# Fitting an antibody to an acidic sheet

The surface this antibody covers is a stretch of β-sheet with a helix beside it, where glutamates lie among hydrophobic side chains. It belongs to a VOC family protein from Halorussus. The binder is an Fv, with its heavy and light chains each numbered sequentially.

Target sequence: MELREVAIFTDDVLTTTKFYERVVGEPEVAEESMALFDVEGVEVLVHETYDPVPGDLPCEDHYTFAVADVDEAFARLSETNLSVHREPADYDWGRSAYLRHPDGRIVEITSA

Starting Fv: VH: QVQLQQSGPRLVRPSQTLSLTCAISGDSVTNKAHFWSWIRQSPSRGLEWLGRTLYYKIQYNYYAVSVKSRITVNPDTSRNQFTLQLNSVTPEDTALYYCARLKFISFNSYVIEYWGQGTLVTVSS VL: QSALTQPASVSGSPGQSITISCTGTSSVLGDDNSVSWYQQHPDKAPKVLLYDDSKRASGVSSRFSGSKSGNTASLTISGLQAEDQADYHCSSDVEGIGTVFGGGTKLTVL

The two are predicted to dock like this:
């Protein structure tokens, strides 16, 4: 299991991007709605907030972990006190599932 | 080296959709470090940026206000290309169309690094 | 009507220096706007010369230099050569709008 992405949702993309630029160096891309930083193979995504509708990707800060088998990892994790936010599904970037920690935080599990 | 090869029809009738394709070699349309853009050029308006797309999990699209209601730029990941569709064209859309790859410079700022060869599109009855 | 104003034409003799101006309002061409310059020969696509006000693109001769002061950007070509005869376009990146181009300047080398 590897950390692949850190997603940060903000109403102020410019200020947040400038902050992370000082911490981790220049972004790969940055504009009014989003920025991407490559930190030793981990993507740091800064993204503007939006009002999500059912079926949208999470509009909340989260970590993404890559695993060898998303369905196997999801089945094992579903036996814990995590709740399902989105069941395993296929996306353009690969197979992913979303779980919610008991404290409300979201975790994405994605295919390697 | 990066090369951009354009294709598409050179004559379009008014009210129809203008469609162009830009094939990429030496890079990937899914390279999250690069935006892929369309620019056009006419004697009356000079160079005019139309829109750009970035692919990272989903596509991020940004369009010029002048065409925003009529334009779509889409990546085609299976063929490593991207397209321009401009709906409801008029003779004012007659121009030389370029595809391009953008290099990041600073926040909300990009330079047009590589240009396609250009496609002259005439909108006429 | 371009939001950036360039002279329609300039001319010079081989070996001379010439300057092409690009002027806008403070919201279009000011301290927070990144200016680029493109060279375009007849029947060819534009090619980037300068970006970020004064940085030269890879392989561009040091005869090309750029500056920005107030609401005016300038492209200077020193040691003018016959192959410098082309159209020159400035652009500015404007928050909320995107890339804006000048009307272009035709340089004639006499």
């Amino acid at each position: 299991m590897e950390l692949r992405e850190v997603a940060i949702f903000t109403d102020d993309v410019l200020t947040t991007t400038k902050f992370y630029e000082r911490v981790v160096g220049e972004p790969e891309v940055a504009e009014e709605s989003m920025a991407l930083f490559d930190v030793e193979g981990v993507e740091v995504l800064v993204h503007e907030t939006y009002d999500p509708v059912p079926g949208d990707l999470p509009c909340e800060d989260h970590y993404t972990f890559a695993v060898a088998d998303v369905d196997e990892a999801f089945a094992r994790l579903s036996e814990t006190n995590l709740s399902v936010h989105r069941e395993p599904a296929d996306y353009d970037w690969g197979r992913s599932a979303y779980l919610r920690h008991p404290d409300g935080r979201i975790v994405e599990i994605t295919s390697a | 080296q990066v090369q951009l090869q354009q294709s598409g029809p050179r004559l379009v009738r008014p009210s129809q959709t203008l469609s162009l394709t830009c094939a990429i070699s030496g890079d990937s349309v899914t390279n999250k470090a690069h935006f892929w853009s369309w620019i056009r050029q006419s004697p009356s308006r000079g160079l005019e940026w139309l829109g750009r797309t970035l692919y990272y999990k989903i596509q991020y699209n940004y369009y010029a206000v002048s065409v925003k209601s009529r334009i779509t730029v889409n990546p085609d990941t299976s063929r490593n290309q991207f397209t321009l569709q401009l709906n409801s064209v008029t003779p004012e859309d007659t121009a030389l169309y370029y595809c391009a790859r953008l290099k990041f410079i600073s926040f909300n700022s990009y330079v047009i690094e590589y240009w396609g060869q250009g496609t002259l599109v005439t909108v006429s009855s | 009507q371009s939001a950036l104003t360039q002279p329609a034409s300039v001319s010079g003799s081989p070996g001379q220096s010439i300057t092409i101006s690009c002027t806008g309002t403070s919201s279009v061409l000011g301290d927070d706007n990144s200016v680029s310059w493109y060279q375009q020969h007849p029947d060819k696509a534009p090619k980037v010369l300068l970006y970020d006000d004064s940085k030269r693109a890879s392989g561009v001769s040091s005869r090309f230099s750029g500056s920005k002061s107030g609401n005016t950007a300038s492209l200077t070509i020193s040691g003018l050569q016959a192959e410098d005869q082309a159209d020159y376009h400035c652009s500015s990146d404007v928050e909320g709008i995107g890339t804006v181009f000048g009307g272009g300047t035709k340089l004639t080398v006499l």

Nothing here is measured: the structures come from a prediction model, as does the verdict on each sequence change. Each mutant is built on the best design so far, the incumbent, and compared with it. Its replacements carry forward only if it takes over.

## The heavy loops and their light-chain neighbour

What happens with phenylalanine in place of heavy Ser106 and glycine in place of heavy Tyr110? Both sit in CDR-H3, where the serine grazes target Ala30 and the tyrosine hydrogen-bonds to that residue's backbone. The result is a large predicted loss. The model cannot place this mutant reliably; glycine may hurt by both removing the bond and loosening the loop.

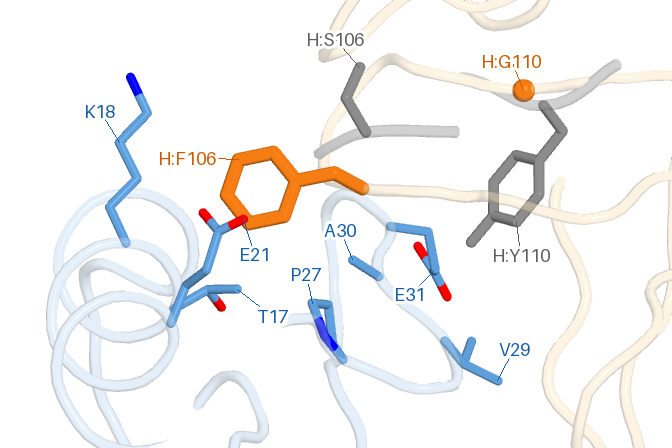
Phenylalanine and glycine (orange) in place of heavy Ser106 and Tyr110 (gray), near target Val29, Ala30 and Glu31 (blue). These views use one predicted model apiece and draw its polar contacts as dashes; the text counts only contacts that most of the models share.

How about asparagine in place of heavy Leu54, with arginine in place of light Gly96? The CDR-H2 leucine rests on target Val29 and Met34, while the CDR-L3 glycine's backbone hydrogen-bonds to target Glu32. Predicted affinity falls sharply. No dependable arrangement emerges, though a polar amide plausibly suits that greasy patch poorly.

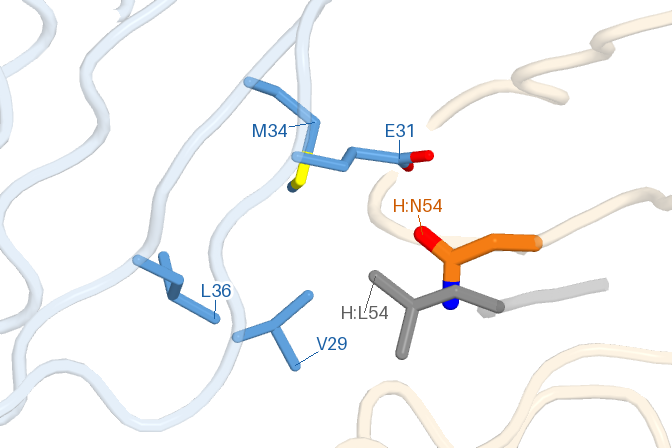
Asparagine in place of heavy Leu54, near target Val29 and Met34.

What does CDR-H2 make of phenylalanine in place of heavy Tyr56 and valine in place of heavy Lys57? The tyrosine hydrogen-bonds to target Glu5 and lies against Leu36, Glu43 and Leu45; the lysine forms salt bridges with target Glu5 and Glu108 and touches Trp93. This mutant is a far poorer predicted binder. Its position is uncertain, but neither new side chain can hydrogen-bond to a glutamate, which may explain the loss.

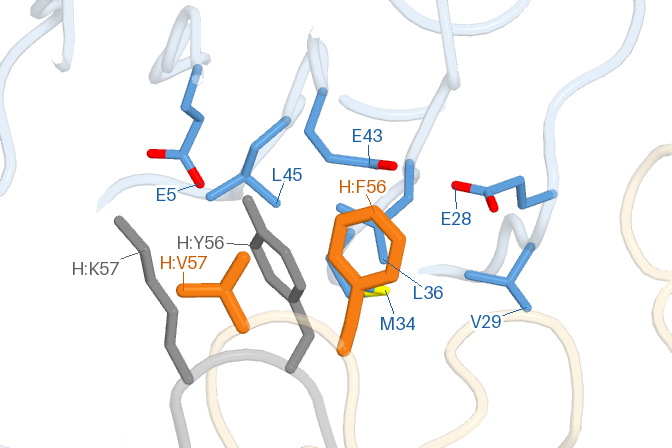
Phenylalanine and valine in place of heavy Tyr56 and Lys57, overlaid on the earlier design's pose, near target Glu5, Leu36 and Leu45.

## The helix and the adjoining strand

What follows from proline in place of heavy Gln59 and isoleucine in place of heavy Phe107? The glutamine has no lasting target contact, while the CDR-H3 phenylalanine spans the target's helix (Val13, Leu14, Thr17) and strand (Ala30, Glu31). It is a predicted gain, and this mutant becomes the incumbent. Isoleucine meets target Thr17, Lys18, Glu21 and Pro27, and heavy Lys32 gains a salt bridge to target Glu28. The smaller side chain may let the Fv settle differently, or proline may stiffen CDR-H2.

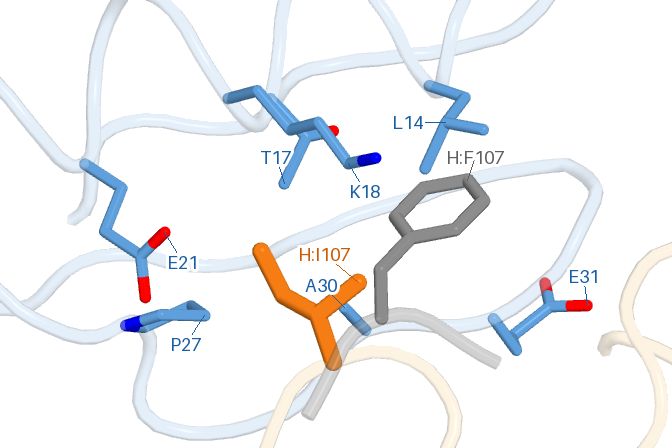
Isoleucine in place of heavy Phe107, near target Thr17, Lys18, Glu21 and Pro27.

How does the design fare with tyrosine in place of heavy Phe35 and threonine in place of light Asp53? The CDR-H1 ring covers target Val29 and Glu31; the CDR-L2 aspartate makes no regular contact. Predicted affinity falls. The tyrosine keeps the packing and adds a hydrogen bond to target Glu31, while heavy Ile107 leaves target Thr17. The contacts do not readily explain the loss.

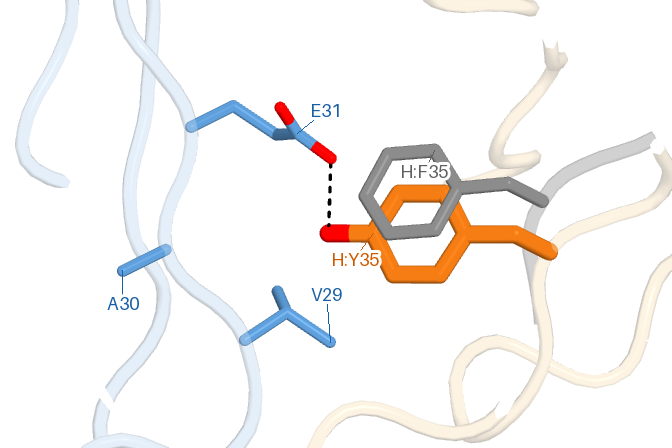
Tyrosine in place of heavy Phe35, near target Val29 and Glu31.

And tyrosine in place of heavy Lys57, with asparagine in place of heavy Phe104? The lysine pairs with target Glu5 and touches Trp93; the CDR-H3 phenylalanine lies along target Pro27 through Ala30. By the model, this mutant is less likely to bind. Tyrosine reaches target Arg4 and Trp93 but forfeits the salt bridge. Asparagine hydrogen-bonds to the target's Ala30 backbone but covers less of the strand. Either sacrifice could be responsible.

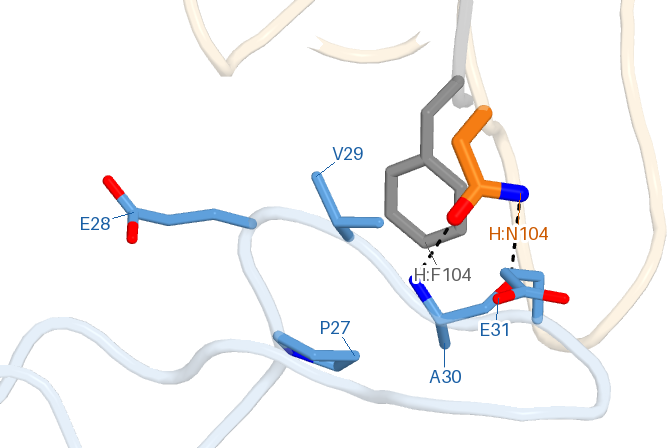
Asparagine in place of heavy Phe104, beside target Pro27 through Glu31.

What comes of threonine in place of heavy Ala33 and lysine in place of heavy Ser106? Neither original residue consistently touches the target. Predicted affinity rises, and both replacements join the incumbent. The CDR-H1 threonine now leans on target Glu28, and heavy Lys32 reaches target Leu36. The new lysine finds no fixed partner, though its charge may suit the acidic surface from a distance.

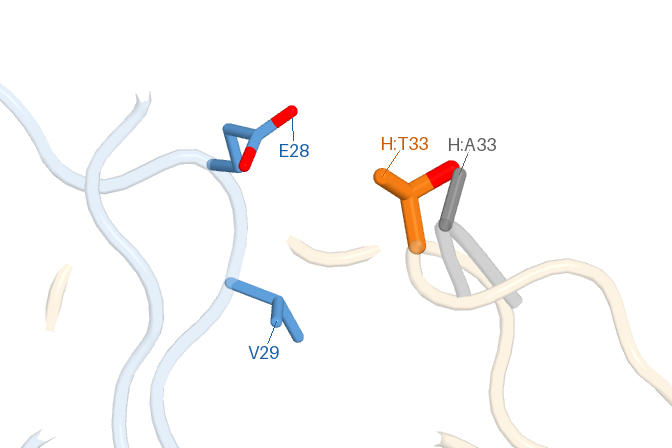
Threonine in place of heavy Ala33, near target Glu28 and Val29.

## CDR-L3 and target Glu32

What if tyrosines stand in place of light Asp93 and Glu95? The aspartate has no persistent contact, and the glutamate touches target Leu14. The mutant is a better predicted binder and takes over as incumbent. Both rings press against target Glu32. Light Tyr93 hydrogen-bonds to it, while light Tyr95 bonds to the target backbone at Leu14 and Glu32. Trading negative charges for hydrogen-bond donors probably also eases repulsion.

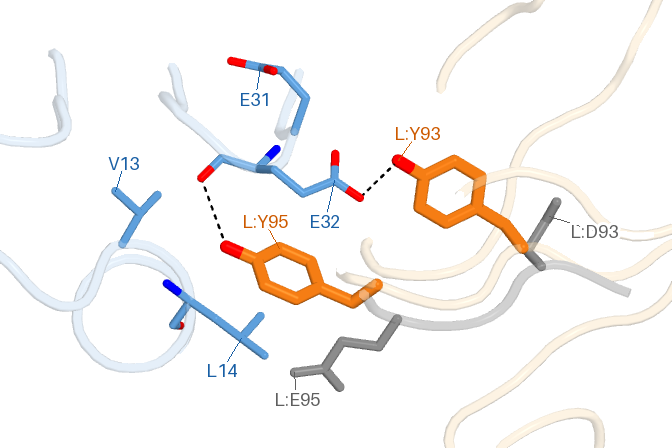
Tyrosines in place of light Asp93 and Glu95, near target Leu14 and Glu32.

## Across the sheet, from target His47 to Pro27

What about methionine in place of heavy Tyr60 and leucine in place of light Gly96? The CDR-H2 tyrosine rests on target Met34 and His47, hydrogen-bonding to the histidine; the glycine's backbone bonds to target Glu32. The pair brings a predicted loss. Methionine keeps the packing without the hydrogen bond. Leucine preserves glycine's bond, but neighbouring light Tyr95 loses its bonds to the target backbone, perhaps through crowding.

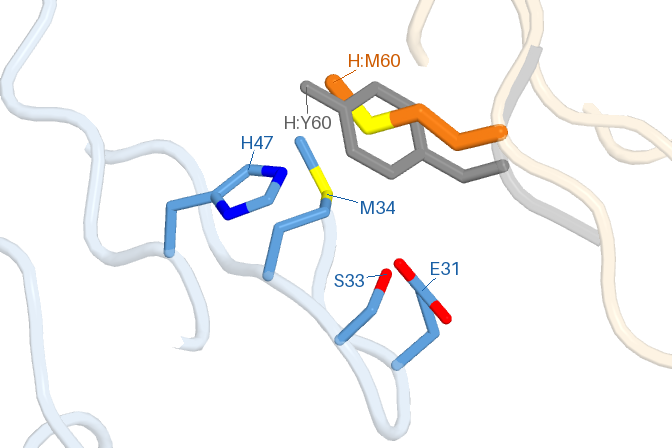
Methionine in place of heavy Tyr60, near target Met34 and His47.

How do valine in place of heavy Thr33 and threonine in place of heavy Tyr60 perform? The outgoing threonine touches target Glu28, and the tyrosine target Met34 and His47. This mutant is inferior by the score. Both newcomers only brush the target, and threonine seems too short to fill the ring's space.

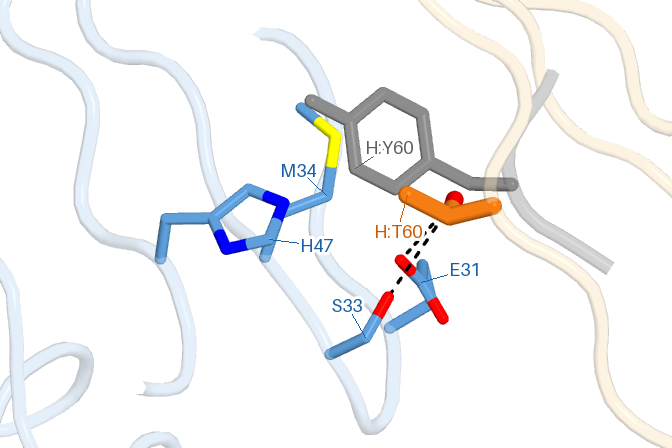
Threonine in place of heavy Tyr60, near target Ser33, Met34 and His47.

What do valines do in place of heavy Leu54 and Tyr60? These residues share target Met34, with the leucine also on target Val29 and the tyrosine on target His47. Predicted affinity drops steeply. Heavy Val54 hardly reaches the surface, and heavy Val60 retains only target Met34. Shortening both probably leaves the patch poorly covered.

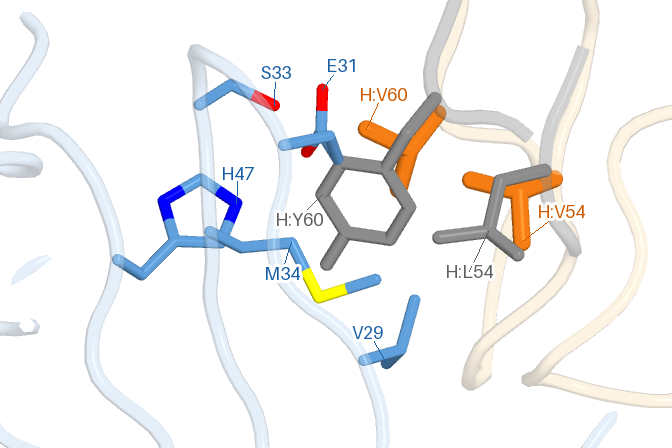
Valines in place of heavy Leu54 and Tyr60, near target Val29, Met34 and His47.

Where do tyrosine in place of heavy Lys32 and glutamine in place of heavy Tyr60 lead? The CDR-H1 lysine forms salt bridges with target Glu28 and Glu43 and touches Leu36; the old tyrosine engages target Met34 and His47. The mutant is a poorer predicted binder. Heavy Tyr32 hydrogen-bonds to target Glu28, and glutamine keeps the bond to target His47. The missing salt bridges, or the lost packing against the histidine, may be the cost.

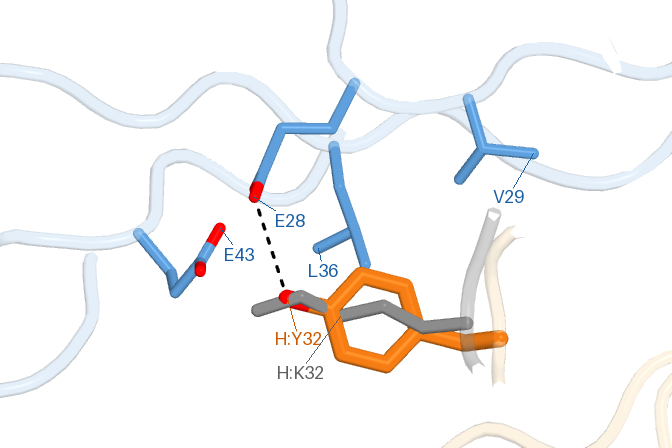
Tyrosine in place of heavy Lys32, near target Glu28, Leu36 and Glu43.

What is the effect of lysine in place of heavy Tyr55 and valine in place of heavy Phe104? The CDR-H2 tyrosine skims target Asp92, and the phenylalanine covers target Pro27 through Ala30. The predicted loss is large. Lysine makes a salt bridge with target Asp92, but valine holds only target Val29, suggesting that a new charge pair cannot make up for the ring.

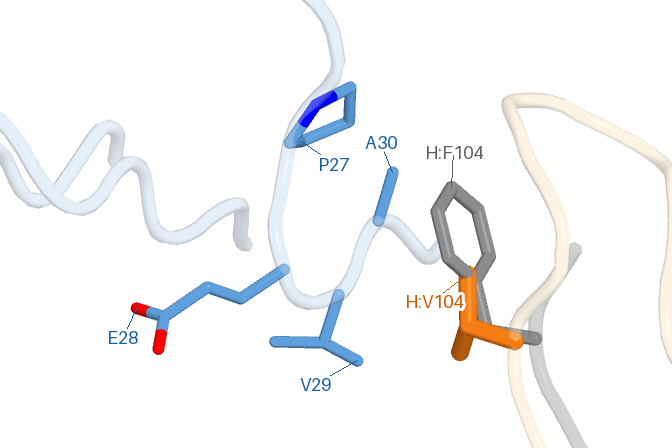
Valine in place of heavy Phe104, beside target Pro27 through Ala30.

How does arginine in place of heavy Tyr60 work with serine in place of light Tyr95? The heavy ring engages target Met34 and His47, the light one target Leu14 and Glu32. Binding becomes less likely, by the model. Arginine still touches target Met34 and bonds to His47, but serine scarcely meets the target, and heavy Arg52 loses its salt bridge to target Glu32. Either missing ring could matter.

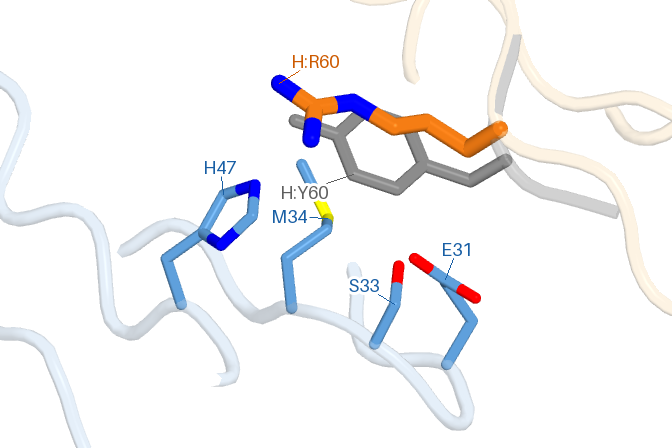
Arginine in place of heavy Tyr60, near target Met34 and His47.

What of tyrosine in place of heavy Leu54, together with valine in place of heavy Phe104? The leucine sits on target Val29 and Met34, the phenylalanine along target Pro27 through Ala30. This mutant is far inferior by the score. Tyrosine keeps leucine's partners, while valine again reaches only target Val29. That points toward the valine, although neither replacement is tested alone.

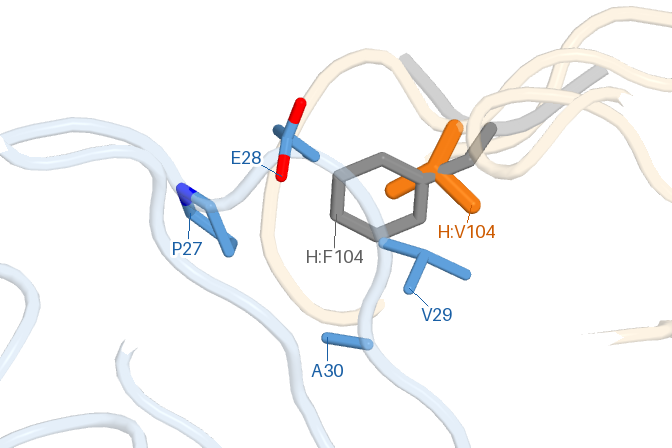
Valine in place of heavy Phe104, with target Pro27, Glu28, Val29 and Ala30.

How does the interface respond to tryptophan in place of heavy Lys32 and lysine in place of heavy Phe104? The original lysine pairs with target Glu28 and Glu43, and the ring covers target Pro27 through Ala30. Predicted affinity falls a long way. The model finds no convincing placement, possibly because salt bridges and aromatic packing disappear together.

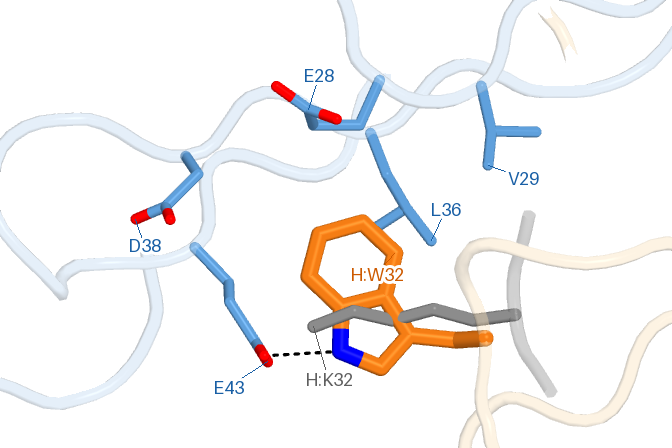
Tryptophan in place of heavy Lys32, near target Glu28, Leu36 and Glu43.

What happens with isoleucine in place of heavy Arg52 and arginine in place of heavy Phe104? The CDR-H2 arginine forms salt bridges with target Glu31 and Glu32, just beyond the phenylalanine's footprint on target Pro27 through Ala30. The mutant is a much poorer predicted binder. Heavy Arg104 retains much of that footprint and bonds to the target's Pro27 backbone, but isoleucine only grazes target Glu31. Lost charge pairing and a flexible substitute for the ring may both contribute.

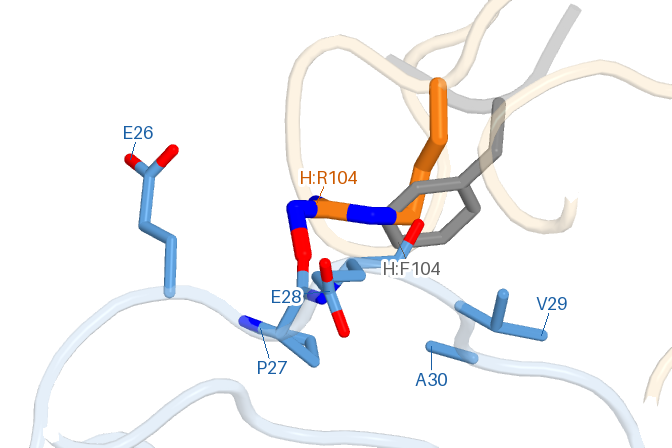
Arginine in place of heavy Phe104, beside target Glu26 through Ala30.

## The whole interface

The best design carries threonine in place of heavy Ala33, proline in place of heavy Gln59, lysine in place of heavy Ser106, isoleucine in place of heavy Phe107, and tyrosines in place of light Asp93 and Glu95. It is a far better predicted binder than the starting Fv, with an interface modelled at moderate confidence.

Final Fv: VH: QVQLQQSGPRLVRPSQTLSLTCAISGDSVTNKTHFWSWIRQSPSRGLEWLGRTLYYKIPYNYYAVSVKSRITVNPDTSRNQFTLQLNSVTPEDTALYYCARLKFIKINSYVIEYWGQGTLVTVSS VL: QSALTQPASVSGSPGQSITISCTGTSSVLGDDNSVSWYQQHPDKAPKVLLYDDSKRASGVSSRFSGSKSGNTASLTISGLQAEDQADYHCSSYVYGIGTVFGGGTKLTVL

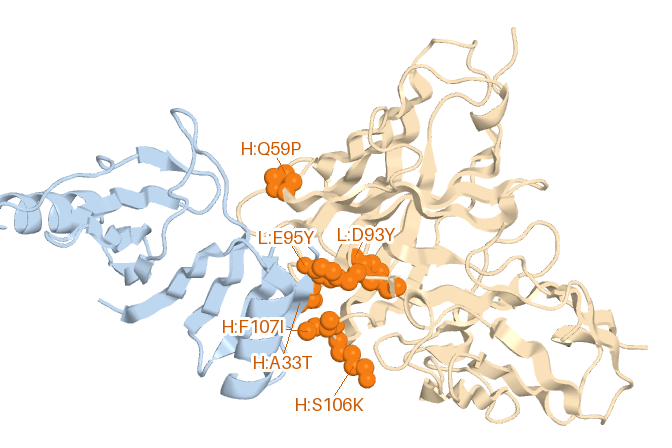
The final complex, with the target pale blue, the binder pale orange and side chains that differ from the start as orange spheres.

Because the replacements come in pairs, lessons about single positions are inferences. On the sheet, the predictions favor broad hydrophobic cover: heavy Phe104 along target Pro27 through Ala30, heavy Phe35 and Leu54 around target Val29, and heavy Tyr60 on target Met34 and His47, where tyrosine supplies both packing and a hydrogen bond. Beside the helix, the favored design has the smaller isoleucine at heavy position 107.

For the target's glutamates, they favor positive charges: heavy Lys32 for Glu28 and Glu43, heavy Arg52 for Glu31 and Glu32, and heavy Lys57 for Glu5. Tyrosines supply further hydrogen bonds, with heavy Tyr56 at target Glu5, heavy Tyr110 at the target's Ala30 backbone, and light Tyr93 and Tyr95 around target Glu32.

The predictions argue against acidic side chains at those light-chain positions, against giving up the salt bridges, and against trading the rings of heavy Tyr60 or Phe104 for short or flexible side chains, even when a new polar contact appears in return.